# Side-chain replacements in a nanobody against a pyridoxamine 5'-phosphate oxidase family protein

The starting design is a 123-residue nanobody modelled across the strands and adjoining loops of a pyridoxamine 5'-phosphate oxidase family protein from a Chloroflexota bacterium.

Starting design: QVQLQESGGGLVQAGGSLRLSCAASERTFGIIMVGWFRQAPGREREFLAQIFGGGGGTYYAESVKDRTTISRDNAKNTVYLEMNNLNADDTGIYFCAALAVDPRRGFEPTDYWGQGTQVTVSS

Target: MIDWTEELLTQIEAFSRVALSYPGIDGYPVVLPLPLAFDRDKRCFTLPIPHQRPVPASMEQVSLTLLRYDEQMKGERYLLLYGHMTETGKDWTFTPSHVVLRQWRRRA

Here is the predicted structure of the unmutated complex.
């Protein structure tokens, strides 16, 4: 269960780039760069996925990786969201269920 | 699993340039982004640059952005780091790292690191 604090909401809104990841039906992972489109009130993301995207093998094993170019956070941190996606008309919606703040693991 | 191999290090004269390569060993993984880092002896690891997968943008550390370029050749599955006007403070081991999805691990993104390549800047 995500603790939707104001700090978390503000952190999400400070990210600029998003990568959607899901398992493809052909056995390969699909990774799609997308614009950040977060709905603060609904706590979900709009996914303007291209029409010709690879067919997902699962809508329940989805992750969204948030990346930023913020000088204060440097490029070493990212926000990893796990959840599911659903169709909403022409677009898809990502609903997170778990969030992890990550730093590049290899530390000297 | 993903294996990354850096190349292009070595001895460079001050004022010169470097061009490092980071090649990924397997196509079966989904690359989210690739970053370059360096570490000099007795110093903390320093982030240099990153490039977003799928033709996304780039981001550079402020300390090096005026002389550094990160780029990608999709056909070769290789990411490059170019840095100009080198000085002694640029000496260190340069690492590439990738955030990638491995389908054998349940599609959880994780970071993978190369072994590093030594760059030495001489006066």
């Amino acid at each position: 269960m995500i603790d939707w604090t104001e700090e978390l909401l503000t952190q999400i809104e400070a990210f600029s780039r998003v990568a959607l990841s899901y398992p493809g039906i052909d056995g390969y992972p699909v990774v799609l760069p997308l614009p950040l489109a977060f709905d603060r009130d609904k706590r979900c993301f709009t996914l303007p996925i291209p029409h010709q995207r690879p067919v997902p093998a699962s809508m329940e094993q989805v992750s969204l990786t948030l990346l930023r170019y913020d000088e204060q956070m440097k490029g070493e941190r990212y926000l990893l969201l796990y959840g599911h996606m659903t169709e909403t008309g022409k677009d898809w919606t990502f609903t997170p269920s778990h969030v992890v703040l990550r730093q590049w693991r290899r530390r000297a | 699993q993903v294996q990354l191999q850096e190349s292009g290090g070595g001895l460079v004269q001050a004022g010169g340039s470097l061009r490092l390569s980071c090649a990924a060993s397997e196509r079966t993984f989904g690359i989210i982004m690739v970053g370059w880092f360096r570490q000099a002896p007795g110093r903390e690891r320093e982030f240099l640059a990153q490039i977003f997968g799928g033709g996304g943008g780039t981001y550079y550390a402020e300390s090096v952005k005026d002389r550094t370029t990160i780029s990608r050749d999709n056909a070769k599955n290789t990411v490059y780091l170019e840095m100009n006007n080198l000085n002694a403070d640029d000496t260190g081991i340069y690492f590439c790292a990738a955030l990638a999805v491995d389908p054998r691990r349940g599609f959880e993104p994780t970071d993978y690191w190369g072994q590093g390549t030594q760059v030495t800047v001489s006066s």

Numbering runs sequentially along each chain, with no antibody scheme. The nanobody's CDR1 lies against target V31, T65 and L67, CDR2 reaches target P33 and Y69, and CDR3 covers target P23, P29, Y78 and L80. Framework residues also take part, with F37 and W113 meeting target W104.

All structures and all shifts in binding are computed, and none has been checked by experiment. Each design is compared with the template, the best design so far, from which it is built.

## Design 1: I32D

I32D underperforms the starting design in silico by a wide margin. In CDR1, I32 rests against target V31 and T65, whereas the aspartate variant has no reliable placement. The likely cost is burying a charge on a largely nonpolar patch. The template is unchanged.

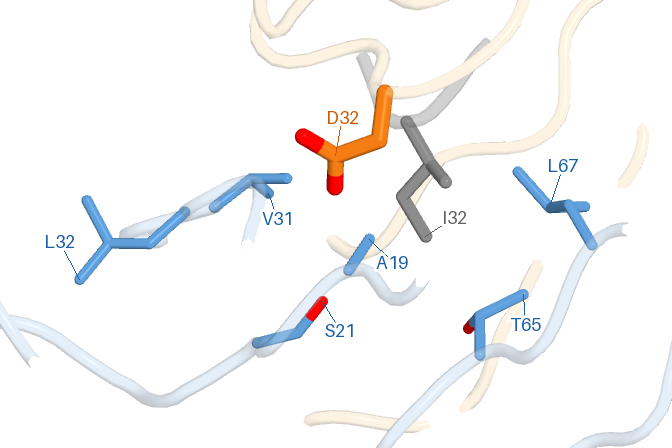
I32D laid onto the earlier pose near target V31, T65 and L67, with the old side chain gray, the new one orange and target residues blue. Dashes in these pictures mark polar contacts in a single prediction; the text goes by what most predictions agree on, which may be fewer bonds.

## Design 2: M33V/V101P

M33V/V101P is predicted to boost binding. In CDR1, valine keeps methionine's contacts with target L67 and W104 but gives up Y78. In CDR3, proline keeps target P29 and adds V31. Its ring may also stiffen the loop, though neither replacement can be credited alone. This design becomes the template.

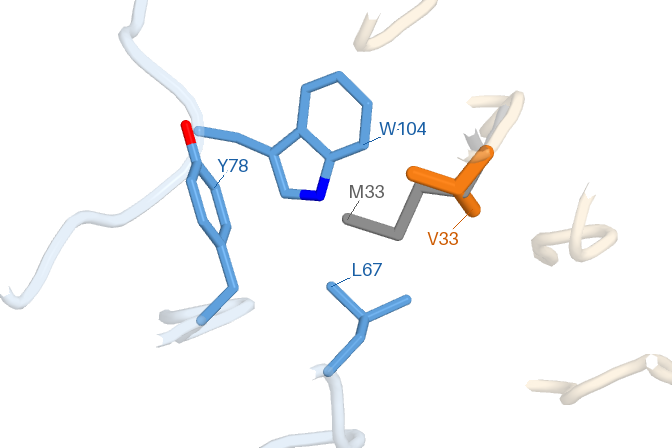
M33V beside target L67, Y78 and W104.

## Design 3: G30S/F107L

G30S/F107L underperforms the template in silico. CDR1 position 30 only grazes target P29 and V31, as glycine or serine. In CDR3, leucine retains phenylalanine's contacts with target P23 and P29 and adds Y22. An aromatic face may suit those prolines better, but the two replacements are not separated here. Neither is kept.

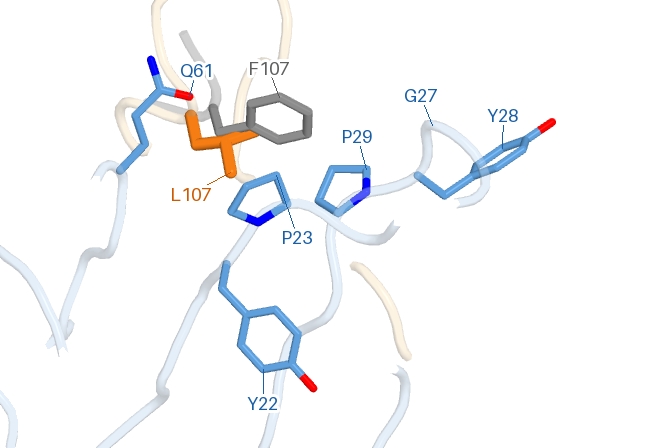
F107L near target Y22, P23 and P29.

## Design 4: G54S/F107L

Pairing G54S with F107L is predicted to diminish binding. CDR2 position 54 loses its faint contact with target P33, and L107 again meets target Y22, P23 and P29. Elsewhere, binder R27 gains target Y28, binder E108 shifts its packing from target Y82 to R102, and binder P109 leaves target S63. F107L, shared with design 3, is the likelier cause. The template stands.

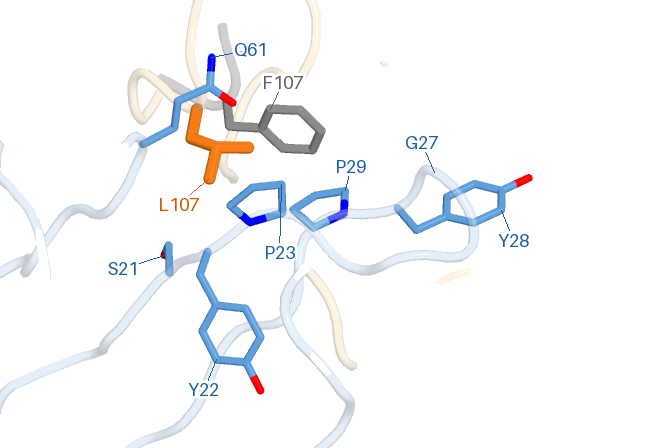
F107L among target S21, Y22, P23 and P29.

## Design 5: G30S/P109V

In silico, G30S/P109V outperforms the template. S30 now sits against target P29 and hydrogen-bonds to its backbone. In CDR3, P109 touches target S63, L80 and Y82; valine keeps L80 and forms a backbone hydrogen bond to Y82, plausibly using the amide hydrogen that proline lacks. Binder R27 gains a salt bridge to target D26 and contact with Y28, while binder F52 and E108 lose their packing with target V18 and Y82, respectively. Either replacement could be responsible, and both enter the template.

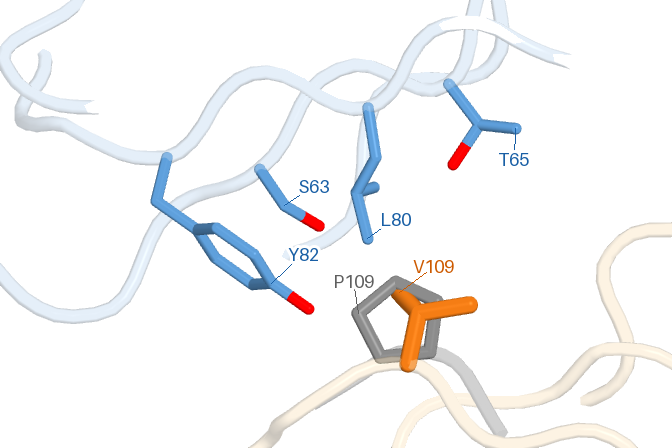
P109V beside target S63, L80 and Y82.

## Design 6: G106S/V109Y

G106S/V109Y is predicted to diminish binding sharply. In the template's CDR3, G106 skims target Q61 and V109 engages target L80 and Y82. The variant finds no dependable pose. Tyrosine may be too large, or the loop may need glycine's flexibility. Both replacements are dropped.

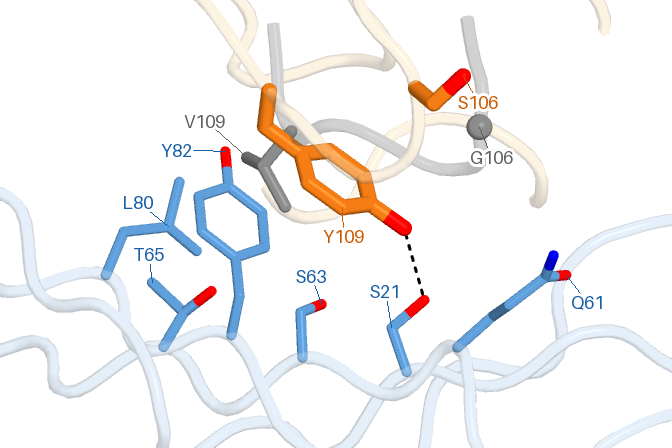
V109Y and G106S with target Q61, L80 and Y82.

## Design 7: E108Y

E108Y leaves predicted binding about the same. The CDR3 glutamate only brushes target Y82, while tyrosine lies against it, and binder F47 loses target K74. An added aromatic contact evidently need not bring a net gain. The template keeps E108.

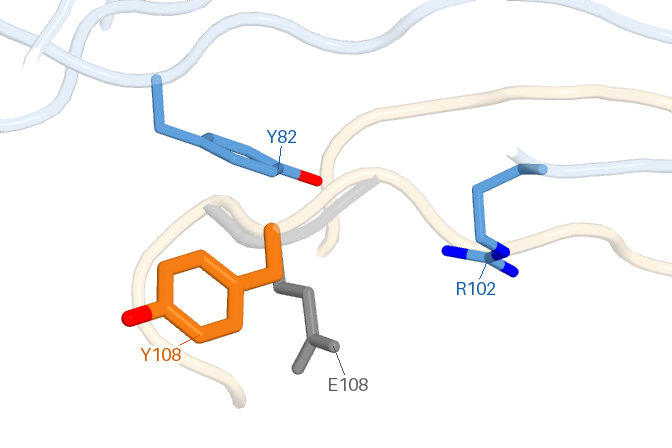
E108Y near target Y82 and R102.

## Design 8: P101E

With P101E, the design greatly underperforms in silico. Glutamate trades proline's nonpolar contacts with target P29 and V31 for a hydrogen bond to target S21. Binder V109 gains packing with target Y82, but R27 loses its salt bridge, S30 its hydrogen bond and F47 its contact with target K74. A flexible, charged residue here appears to disturb CDR1 as well as its own site. P101 stays.

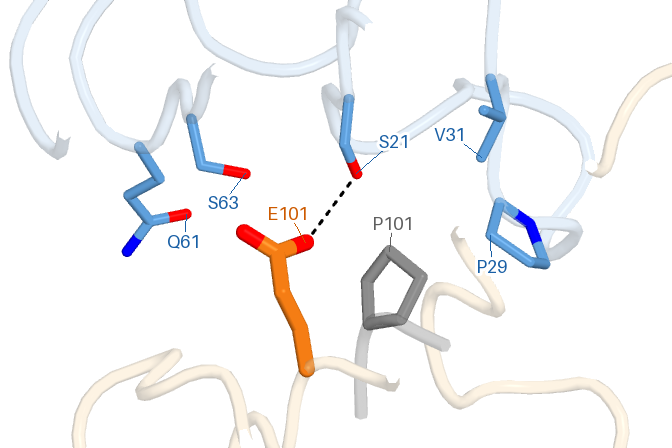
P101E among target S21, P29 and V31.

## Design 9: Y59F/L99I

Y59F/L99I roughly matches the template in silico. Without its hydroxyl, CDR2 residue 59 moves from target K74 to Y69. In CDR3, isoleucine touches target Y78 and W104 just as leucine does. These conservative replacements seem tolerated together, but are not carried forward.

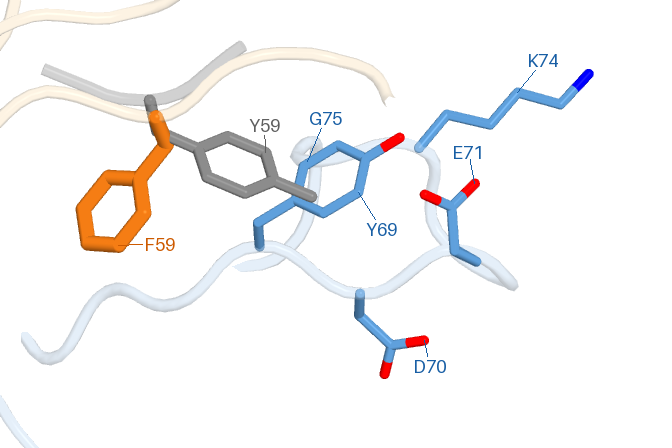
Y59F near target Y69 and K74.

## Design 10: I32Y/L99F

Predicted binding is essentially unchanged by I32Y/L99F. The nanobody nevertheless adopts a different pose. Y32 has no lasting contact where isoleucine meets target V31 and T65, and residue 99 leaves target Y78 and W104 for P29. The tie therefore does not show that larger rings fit the original sites. The template is retained.

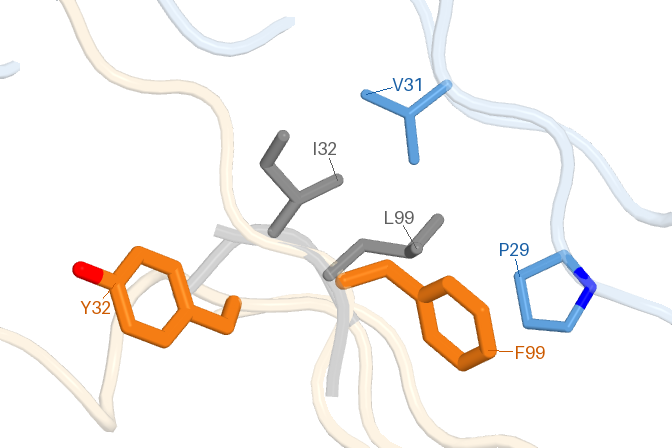
L99F and I32Y with target P29 and V31, the old binder laid onto the new pose.

## Design 11: G55I/P101V

G55I/P101V is predicted to diminish binding. CDR2 position 55 stays at the fringe of target P33 despite the larger side chain. Returning position 101 to valine preserves contact with target P29 but loses V31. That fits a preference for proline, although G55I may contribute. Neither is adopted.

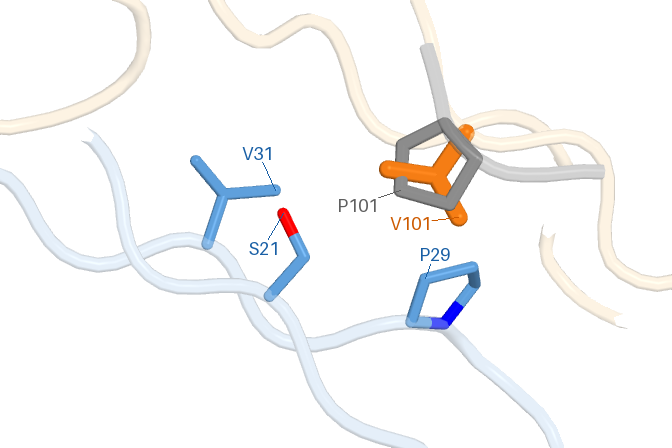
P101V beside target S21, P29 and V31.

## Design 12: G56F/V109F

G56F/V109F underperforms heavily in silico. In the template, G56 of CDR2 lightly contacts target R17 and P33, and V109 sits by target L80 and Y82. The variant cannot be placed with any certainty. As in design 6, a ring at 109 may crowd the site, but again a glycine is replaced too. The template stands.

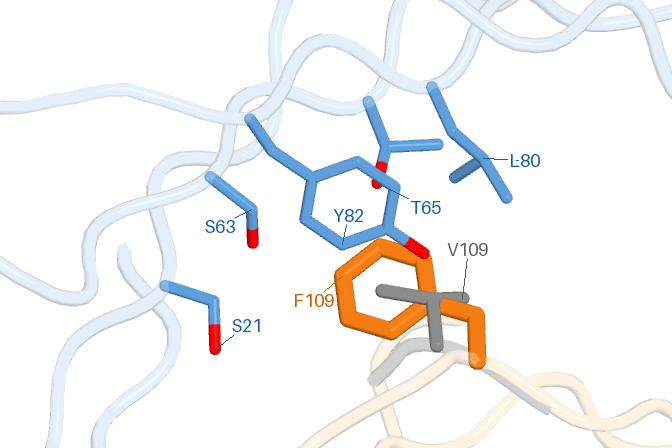
V109F near target S63, L80 and Y82.

## Design 13: V33A/P103D

V33A/P103D is predicted to diminish binding greatly. V33 touches target W104 and P103, in CDR3, touches target P29, but neither new residue holds a contact. The pose shifts, separating binder R27, S30 and F107 from target D26, P29 and P23, respectively. Lost nonpolar surface at either site, or the new charge, could explain this. The pair is discarded.

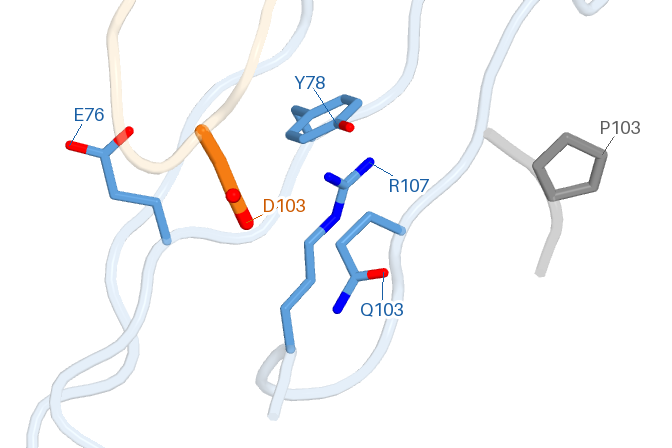
P103D with target E76, Y78, Q103 and R107, the old binder laid onto the new pose.

## Design 14: E26L/F107V

The E26L/F107V design underperforms in silico. CDR1 position 26 loses its marginal contact with target Y28. V107 keeps target P23 and spreads to S21, Y22 and Q61 through S63, with a backbone hydrogen bond to S63, while binder I32 gains target A19. However, both residue 107 and S30 stop packing against target P29. Covering that proline may matter more than the added contacts, though E26L is not isolated. The template is unchanged.

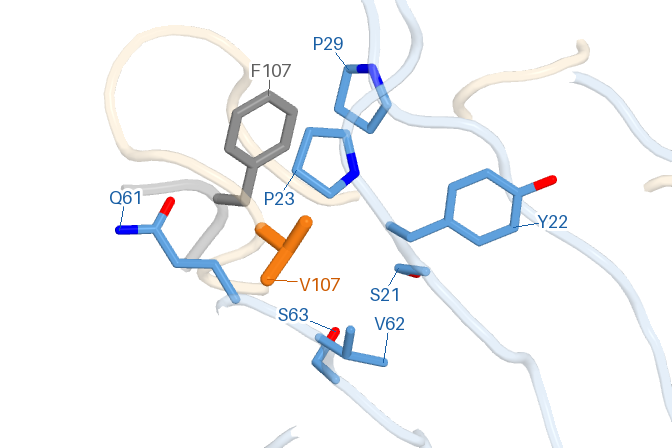
F107V among target Y22, P23, P29 and S63.

## Design 15: P103V

P103V performs on a par with the template in silico. Valine preserves the contact with target P29, while binder Q50 gains target Y69 and binder F107 gains target S21 and Y22. A compact nonpolar side chain seems sufficient here. The template keeps proline.

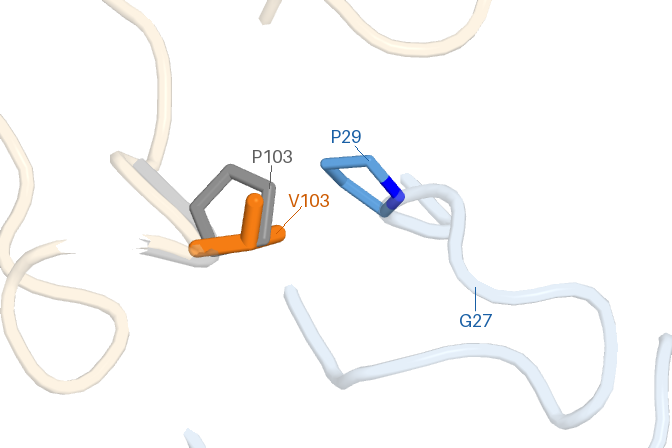
P103V beside target G27 and P29.

## Design 16: F52W/D111Y

In silico, F52W/D111Y underperforms by a large margin. In the template, F52 of CDR2 leans on target L67, and D111 of CDR3 holds target R105 through a salt bridge and a hydrogen bond to its backbone. No trustworthy pose emerges for the variant. Tyrosine removes the charge and tryptophan adds bulk, so either could be the cause. Neither is kept.

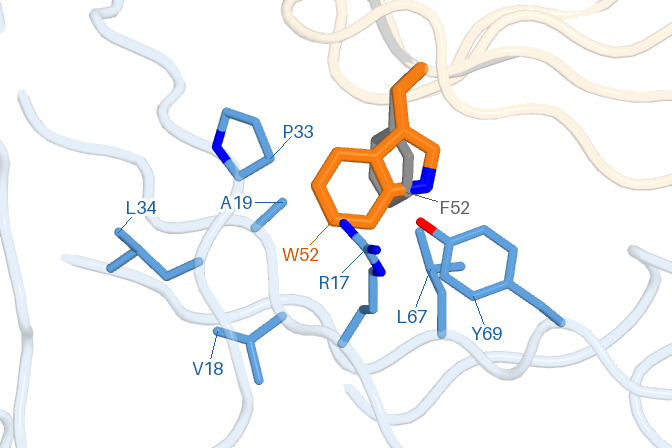
F52W laid onto the earlier pose near target R17, P33 and L67.

## Design 17: G54S

G54S alone is predicted to boost binding. Glycine grazes target P33, and serine grazes both V31 and P33, so the contacts hardly explain the gain; serine may steady CDR2. The result points further to F107L as the liability in design 4, although the templates differ. G54S joins the template.

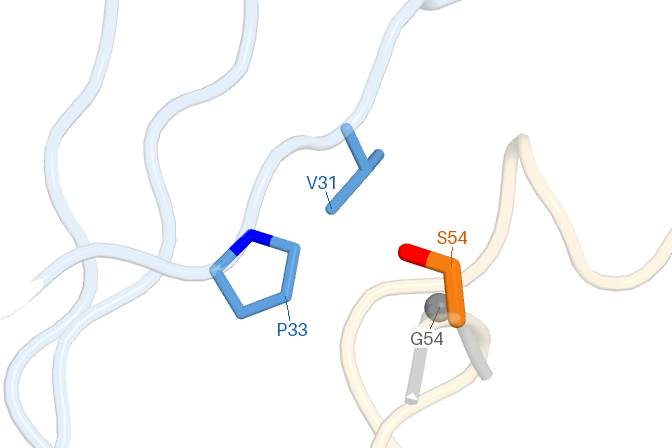
G54S near target V31 and P33.

## Design 18: A98L/D111Y

A98L/D111Y is predicted to diminish binding severely. In the template's CDR3, A98 just reaches target W104, while D111 lies against W104 and pairs with target R105. The variant has no well-defined placement. D111Y is shared with design 16, which suggests that the aspartate matters, though leucine may also crowd the loop. Both are dropped.

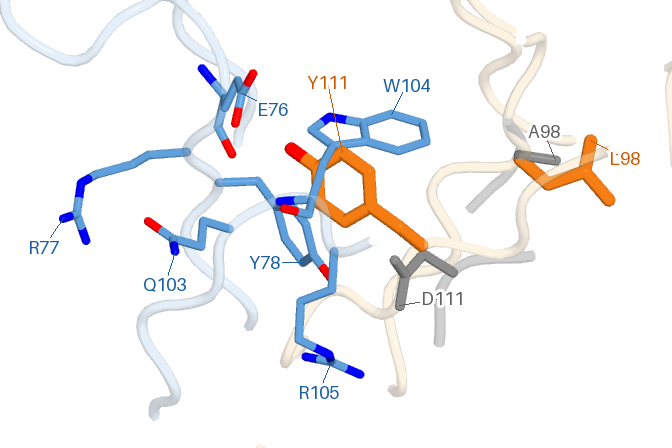
D111Y and A98L laid onto the earlier pose near target Y78, W104 and R105.

## Final design: G30S/M33V/G54S/V101P/P109V

Design 17 is the best overall and far outperforms the starting design in silico, with a well-defined modelled interface.

Final sequence: QVQLQESGGGLVQAGGSLRLSCAASERTFSIIVVGWFRQAPGREREFLAQIFGSGGGTYYAESVKDRTTISRDNAKNTVYLEMNNLNADDTGIYFCAALAPDPRRGFEVTDYWGQGTQVTVSS

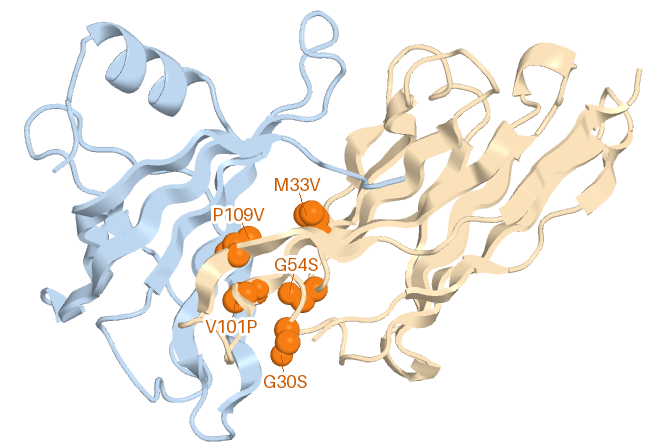
The final complex, with the target pale blue, the binder pale orange and side chains that differ from the start as orange spheres.

## What this target wants from a binder

The predictions favor nonpolar cover around target P23, P29 and V31: proline at binder position 101, proline or valine at 103, phenylalanine at 107 and isoleucine at 32. At the rim, binder S30 hydrogen-bonds to the backbone of target P29, and binder R27 pairs with target D26.

Around target W104, the favored design places binder V33, F37, A97, L99 and W113, with the acidic D111 facing target R105. Binder V109 offers a compact side chain to target L80 and backbone hydrogen bonds to Y82 and R102. In CDR2, F52 covers target P33 and L67, and serine is preferred to glycine at 54. Binder positions 59, 99 and 108 allow some variation without predicted gain.

The predictions argue most directly against acidic residues at binder positions 32 and 101. Paired replacements also caution against aromatic rings at 109, aliphatic residues at 107, tyrosine at 111, and alanine at 33 combined with aspartate at 103. Extra contacts or bulk are not enough by themselves, and the favored designs keep target P29 and W104 covered.